Substitutions in a minibinder against an Armatimonas enzyme

An isoleucine projects from a target helix, offering a greasy knob between an aspartate and an arginine. It belongs to a catechol 2,3-dioxygenase-like lactoylglutathione lyase family enzyme from Armatimonas, and the sequence used here may be just one domain of that protein. Every structure and binding effect below is computed, and nothing has been measured.

Target sequence: MAAAKTHVSLNVSDVIRSVAFYEAFFGVPAHKIRPGYANFDLETPALKLALNQSALPATGGALNHLGVVLDSVEAVQAARERLTAAGLVSLDEGDTVCCHARQEKVWAQDPDGNSWEIYTILDDMMDGAFEAPPQAGAEPAGCCTPQARGLSLTMAKTGCGCS

Starting binder, 72 residues: GMTFQELFYDLIDKLEDFYKKHGLNIVEVLITFRKIRKYYNEQGIDNEEMYKIVLKMDDEELKELVKKVYKQ

This is the structural model for those sequences.
Amino acid sequence: MAAAKTHVSLNVSDVIRSVAFYEAFFGVPAHKIRPGYANFDLETPALKLALNQSALPATGGALNHLGVVLDSVEAVQAARERLTAAGLVSLDEGDTVCCHARQEKVWAQDPDGNSWEIYTILDDMMDGAFEAPPQAGAEPAGCCTPQARGLSLTMAKTGCGCS
Amino acid sequence: GMTFQELFYDLIDKLEDFYKKHGLNIVEVLITFRKIRKYYNEQGIDNEEMYKIVLKMDDEELKELVKKVYKQ
């Protein structure tokens, strides 16, 4: 008996282009390819992804992004390597800290503009206290408790605005 | 200059167009792409360079490449 899986179905402008992206993204071949249709039937993540060729535009509005949470840094790094080798990384957010967790993360955008993140929680660093990675000319924002941030930054800096 | 990502999609599009042009089964395009990638990677040619090489091929050169990678 197969375990329950999440099922997602996307409209895509060109199924072959989308399969090429998703094979690199997941690191496995498509389960089925037909004219105007393809799917992936994955165990990790537990996902059935269907791709339907349509004249409809890429997603906008309600869907902000999609994601895969993996159980190890090594799995995220393997995905990063595949995407980098293919030229498909959109944003590489290595070891970062945001709102209650450290993360290892990579982003990729499919050919129709759907953003996907692949990440893991490296550890639950604090019971709700986090530090954002440094940015050029910027202070961490939206990721820390105000009190912990304020003490750490008594050298005349405002801390993270996370709450 | 095309970005690395543009080269990736342009190569996929070129292979798809090649298969359509010659009445070949477009389901095979991804198999062909993987075989071409393996062929060049085994020679120490990275994917960005491989995309540039194959994108410059004319139709006859591409036919010969496809024949070559399917004989392996």

That isoleucine is target I16, and the starting binder meets it with helices 1 and 2. Binder helices 1 and 3 also reach a second patch, target A85 to L88. Each variant is made from the best design so far, called the parent, and is compared with it.

Variant 1. The substitution is K to E at position 68, in binder helix 4, where the lysine has no lasting contact with the target. As a result of this charge reversal, predicted affinity holds about level. The glutamate finds no steady partner either, so the position probably lies too far from the interface for its charge to matter much. The parent is kept.

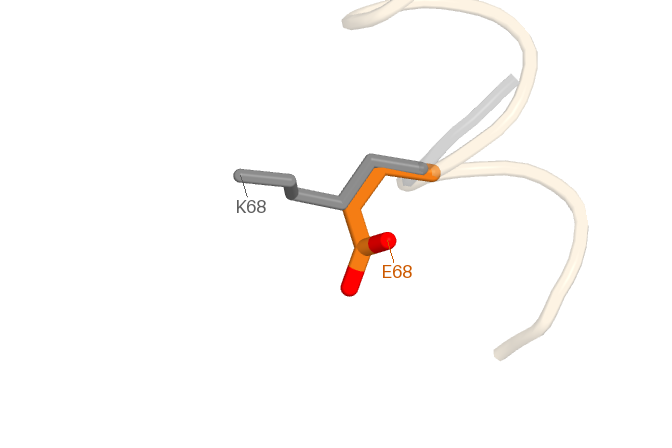
K to E at position 68, with no target residue near enough to draw; close-ups show the old side chain in gray, the new one in orange and target residues in blue. In every panel, a dashed line is a polar contact in that particular model; the text goes by what most predictions agree on, which may be fewer bonds.

Variant 2. Two substitutions fall in binder helix 1: I to E at position 12 and E to W at position 16. The isoleucine rests on target I16 and A20, while the glutamate touches target I16 and sits near the like-charged D14. With both changes, the modelled complex seems far more loosely bound. No reliable binding arrangement emerges. Burying a carboxylate against a nonpolar patch is a plausible cause, but the bulky tryptophan may also contribute. Neither is carried forward.

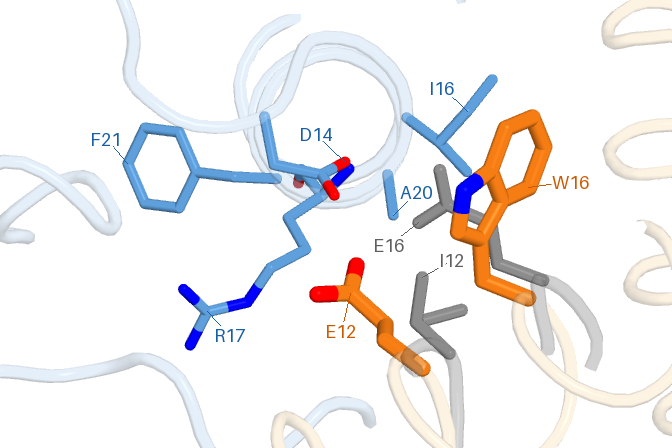
I to E at position 12 and E to W at position 16, laid onto the parent's pose beside target D14, I16, R17, A20 and F21.

Variant 3. This pairs F to M at position 4, in binder helix 1, with I to V at position 26, in helix 2. The phenylalanine lies against target A86 and G87, and the isoleucine only grazes target I16. Consider the two together, which tend to improve predicted binding. Both new residues keep the old contacts, so these do not explain the gain. A flexible methionine may settle more easily against such small residues, but neither substitution is tested alone. This variant becomes the parent.

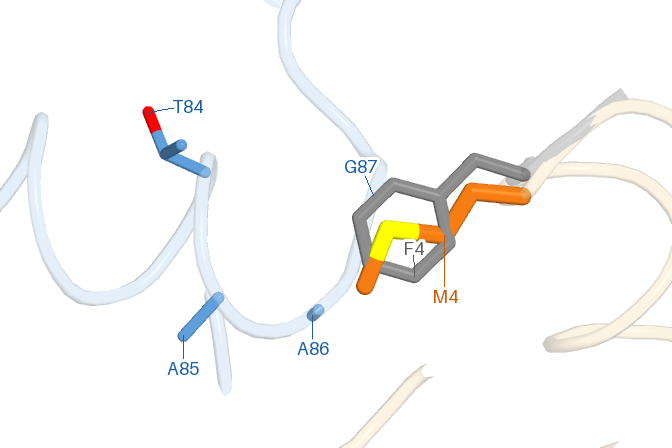
F to M at position 4, with target T84, A85, A86 and G87.

Variant 4. The substitution is R to Q at position 34, in binder helix 2, where the arginine forms a salt bridge with target E23. As a result of this change, predicted affinity decreases. The glutamine hardly reaches E23. It is shorter and neutral, so the lost charge pairing is the likely cost. The arginine stays.

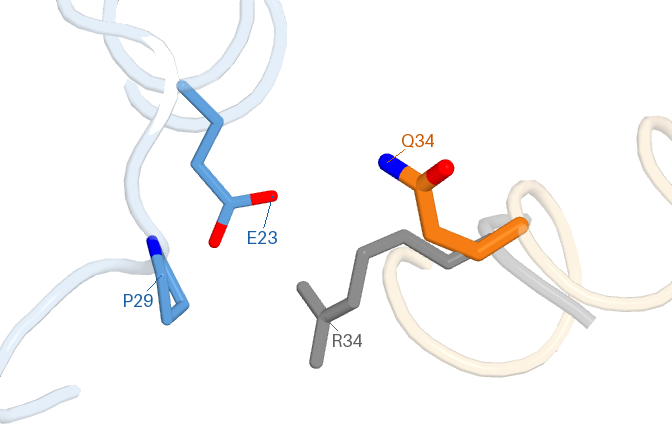
R to Q at position 34, with target E23 and P29.

Variant 5. The substitution is Q to D at position 5, in binder helix 1, where the glutamine leans on target L88. With aspartate here, the modelled complex seems much more loosely bound. The L88 contact gives way to a hydrogen bond between the residue's backbone and that of target G87. A short, charged side chain probably covers a leucine poorly, and the new bond does not appear to compensate. The parent is unchanged.

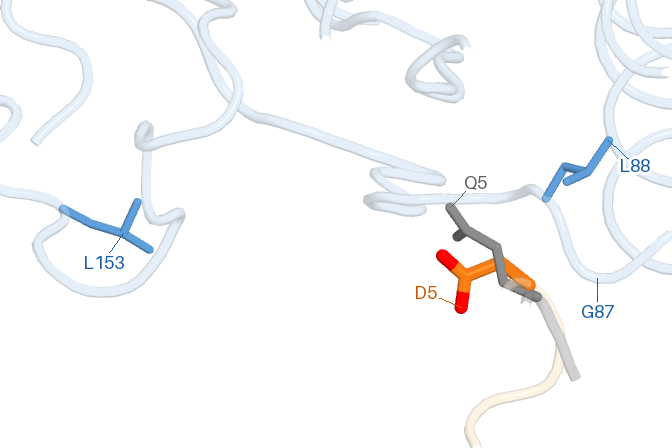
Q to D at position 5, with target G87, L88 and L153.

Variant 6. This combines Q to N at position 5 with R to V at position 34, replacing the binder residues that touch target L88 and pair with target E23. Consider this combination, which tends to worsen predicted binding sharply. The binder has no convincing placement on the target. Asparagine shortens position 5, as aspartate does, and valine removes the charge at 34, as glutamine does. Either could be responsible, and both are dropped.

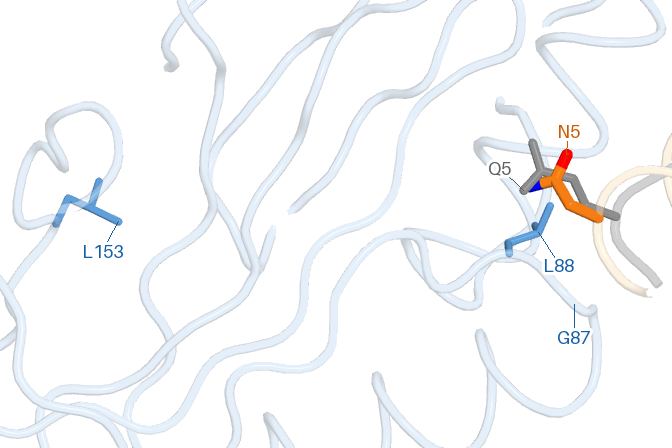
Q to N at position 5, with target G87, L88 and L153.

Variant 7. The substitutions are T to S at position 3, a binder loop residue with no steady target contact, and L to G at position 30, in helix 2. The leucine covers target I16, V19, A20 and E23. As a result of the pair, predicted affinity decreases. The serine stays clear of the target, and the glycine merely brushes E23. Lost nonpolar packing at position 30 is the likelier explanation, though the two changes are not separated. The parent stands.

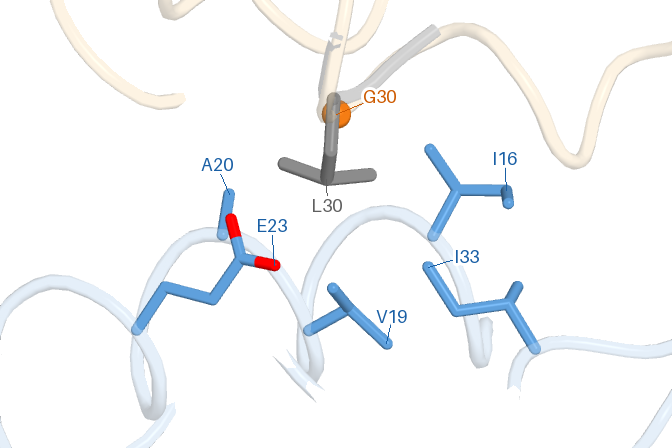
L to G at position 30, with target I16, V19, A20, E23 and I33.

Variant 8. The substitution is L to W at position 30, replacing the same binder leucine over target I16, V19, A20 and E23. With tryptophan in its place, the modelled complex seems far more loosely bound. No dependable pose is found. The large, rigid indole probably cannot fit between binder helix 2 and the target helix, so extra hydrophobic surface is of no use. The leucine is retained.

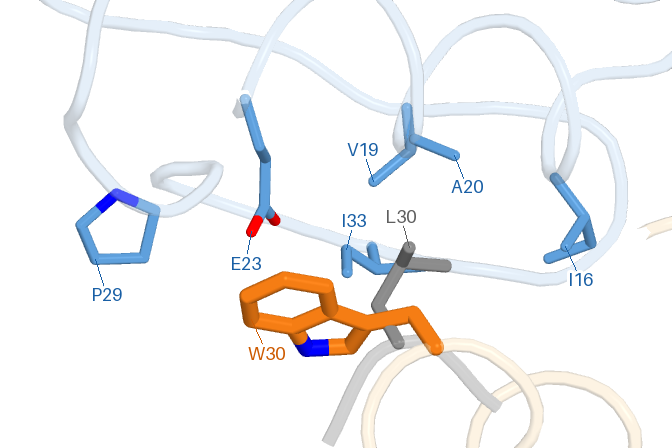
L to W at position 30, with target I16, V19, A20, E23, P29 and I33.

Variant 9. The substitution is I to W at position 12, the helix 1 residue that sits on target I16 and A20. Consider this single change, which tends to weaken predicted binding greatly. The binder's placement becomes uncertain. Tryptophan is largely nonpolar, so size and shape are the probable trouble: the space above target A20 may admit an isoleucine and little more. The parent is kept.

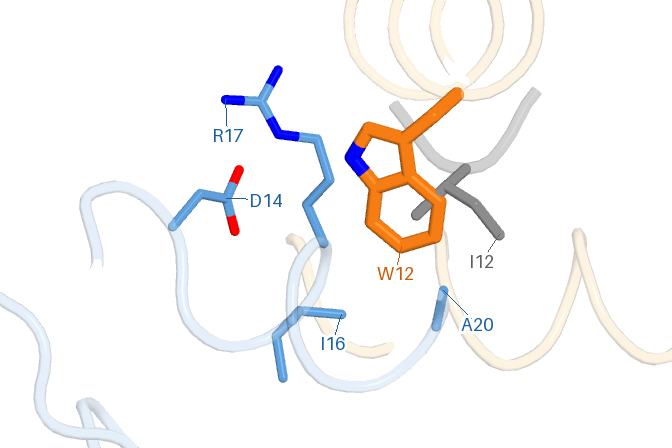
I to W at position 12, with target D14, I16, R17 and A20.

Variant 10. Binder helix 1 takes Q to N at position 5 and I to P at position 12. The old residues touch target L88 and target I16 and A20, respectively. As a result of the two substitutions, predicted affinity falls steeply. No trustworthy complex is modelled. Proline lacks the backbone NH needed in the middle of a helix and may kink it, though the shortened residue 5 could also be to blame. Neither is adopted.

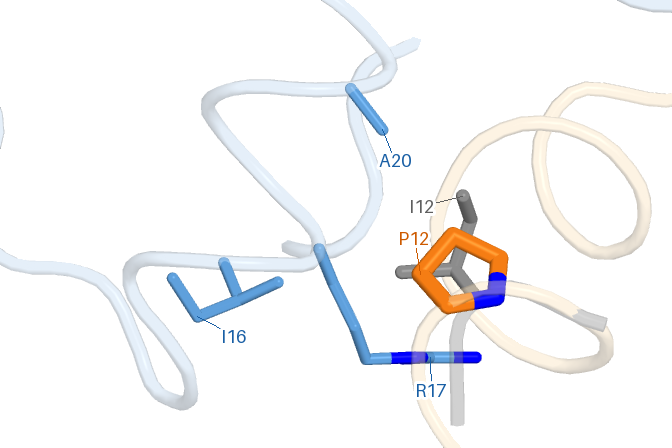
I to P at position 12, laid onto the parent's pose beside target I16, R17 and A20.

Variant 11. The substitution is N to M at position 47, in binder helix 3, where the asparagine hydrogen-bonds to the backbone of target A85. With methionine here, the modelled complex seems much more loosely bound. The pose is no longer well defined. A methionine side chain has no hydrogen-bond donor, so it likely leaves a polar backbone group without a partner. The asparagine stays.

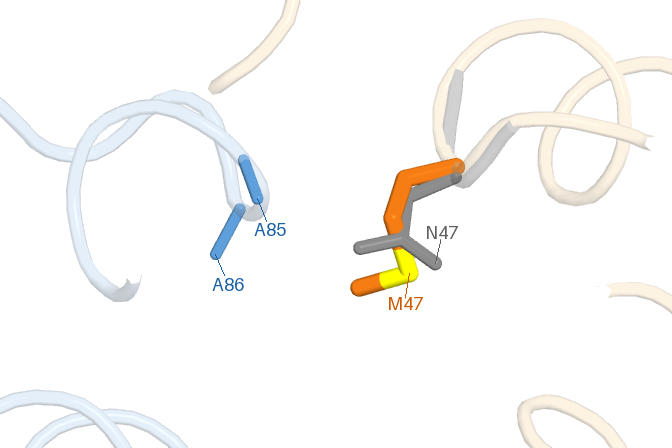
N to M at position 47, with target A85 and A86.

Variant 12. The substitution is N to R at position 47, again replacing the binder's link to the backbone of target A85. Consider this exchange, which tends to worsen predicted binding by a wide margin. Again there is no credible pose. Arginine can donate hydrogen bonds, but like methionine it is much longer than asparagine. The two results suggest that this spot needs a short polar group at just the right distance. The parent is unchanged.

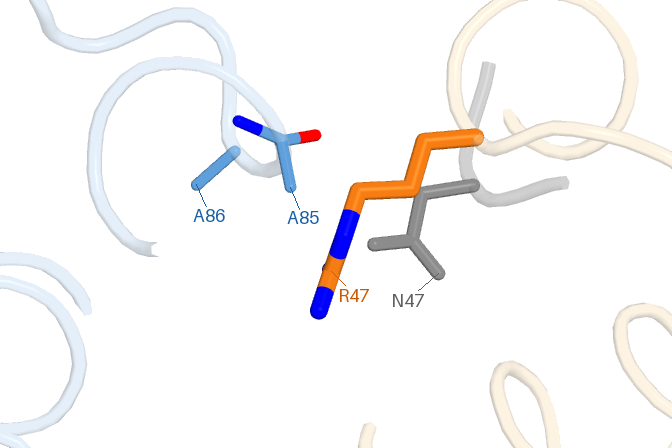
N to R at position 47, with target A85 and A86.

Variant 13. The substitution is V to T at position 27, in binder helix 2, where the valine lies along target I33, R34 and P35. As a result of swapping a methyl for a hydroxyl, predicted affinity increases. The threonine touches the same three residues, so the contacts alone give no reason. It keeps the branched shape of valine, and its polarity may suit a partly exposed strand edge. This variant becomes the parent.

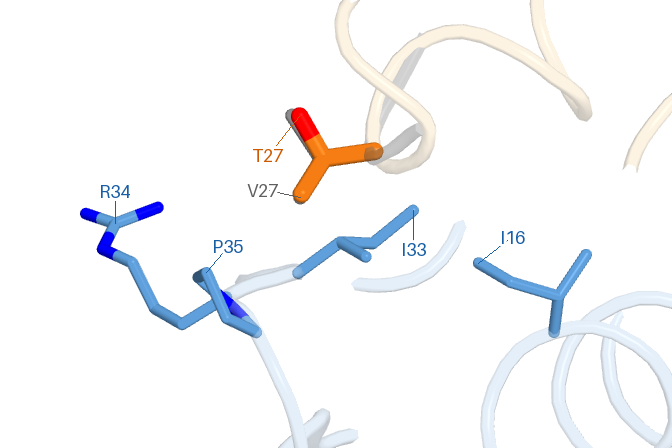
V to T at position 27, with target I16, I33, R34 and P35.

Variant 14. This joins D to Q at position 13, in binder helix 1, with V to W at position 29, in helix 2. The aspartate rests against target R17 in a salt bridge, and the valine touches target I16. With both substitutions, the modelled complex seems far more loosely bound. No firm placement is obtained. The lost charge pair, crowding around target I16, or both could account for it. The parent is kept.

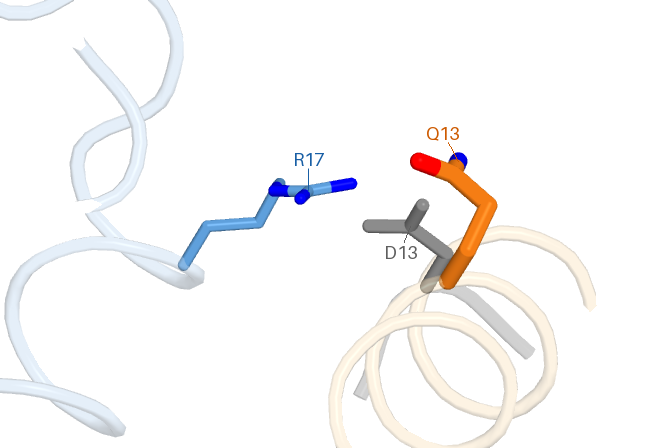
D to Q at position 13, with target R17.

Variant 15. The substitution is F to L at position 8, in binder helix 1, where the ring spans target A20, A86 and L88. Consider this smaller hydrophobic residue, which tends to reduce predicted binding severely. The binder finds no convincing pose. Leucine probably lacks the reach and flat face needed to fill the hollow between the two target helices. The phenylalanine remains.

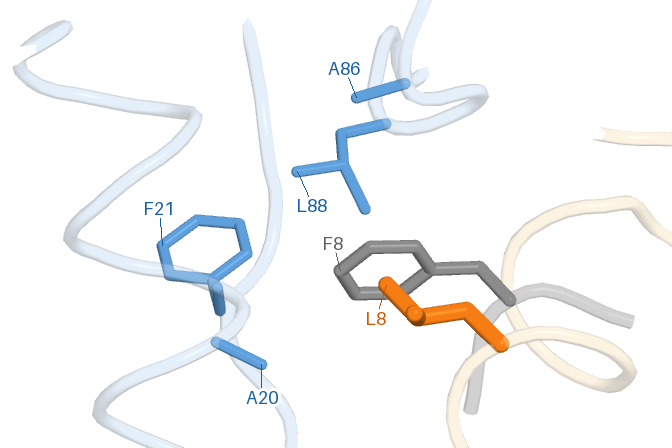
F to L at position 8, with target A20, F21, A86 and L88.

Variant 16. The substitution is Y to Q at position 9, in binder helix 1, where the tyrosine contacts target R17, L88 and P111. As a result of this change, predicted affinity drops markedly. The glutamine keeps R17 and P111 but loses L88, and binder Q5 gains a hydrogen bond to the backbone of target Q109. Meanwhile binder F8 comes off target A86, and binder I12 and D13 stop packing against target R17. The ring seems to hold the whole helix in position. The tyrosine stays.

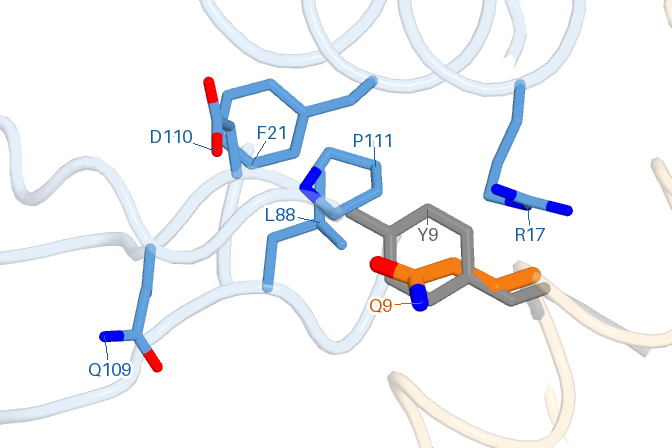
Y to Q at position 9, with target R17, F21, L88, Q109, D110 and P111.

Variant 17. The substitution is L to P at position 30, where the binder leucine covers target I16, V19, A20 and E23. With proline here, the modelled complex seems more tightly bound. The ring keeps target I16 and V19, gives up A20 and E23, and adds I33. Binder F8 now reaches target F21 and binder R34 meets target P29, while binder D13 loses its packing on target R17 but keeps the salt bridge. Proline offers nonpolar surface that glycine lacks without the bulk of tryptophan, which may let the binder sit closer. Its place early in helix 2 probably makes it tolerable. This variant becomes the parent.

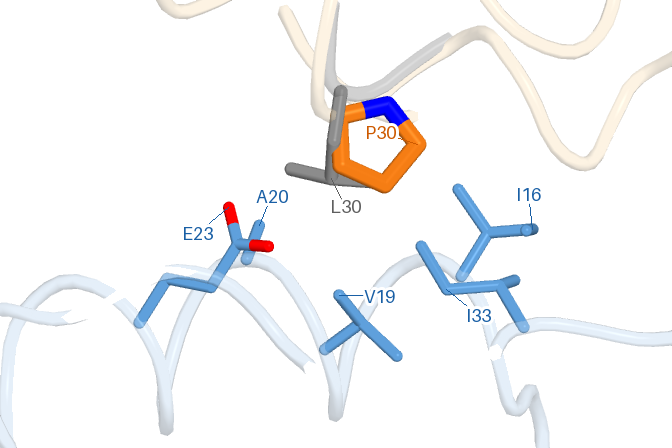
L to P at position 30, with target I16, V19, A20, E23 and I33.

The best design overall is variant 17, which carries F to M at position 4, I to V at position 26, V to T at position 27 and L to P at position 30. It is predicted to bind far better than the starting design, and its interface is modelled with confidence.

Final binder: GMTMQELFYDLIDKLEDFYKKHGLNVTEVPITFRKIRKYYNEQGIDNEEMYKIVLKMDDEELKELVKKVYKQ

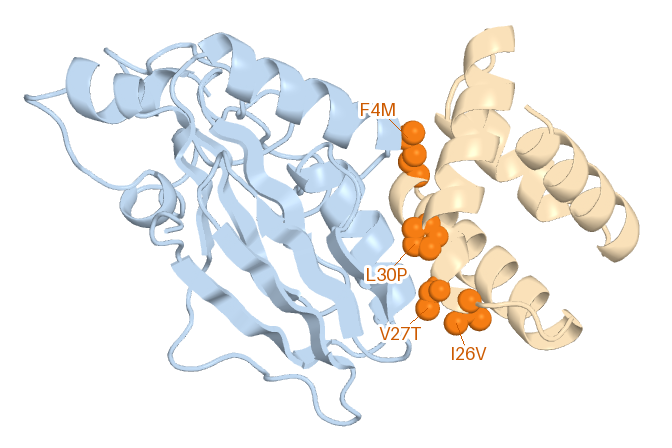
The whole final complex, with the target in pale blue, the binder in pale orange and the side chains that differ from the start as orange spheres.

The predictions favor a closely fitted nonpolar center. Binder position 8 wants an aromatic ring over target A20, F21, A86 and L88, and position 9 wants one across target R17, L88 and P111. Around target I16, compact side chains do best: isoleucine at binder position 12 and proline at 30, with valine at 29 never varied alone.

At the rim, the predictions favor a positive charge at binder position 34 facing target E23, a short amide at 47 for the backbone of target A85, and threonine at 27 along target I33 to P35. Glutamine is preferred to aspartate at binder position 5. The best design also has binder M4 on target A86 and G87, binder D13 paired with target R17, and binder Y51 hydrogen-bonded to the backbone of target A86, although their individual contributions are untested.

The predictions argue against tryptophan at binder positions 12 and 30, smaller replacements for the rings at 8 and 9, long side chains at 47, and a neutral residue at 34. Charge or proline at 12 and glycine at 30 also look unfavorable, though each is seen only alongside another substitution.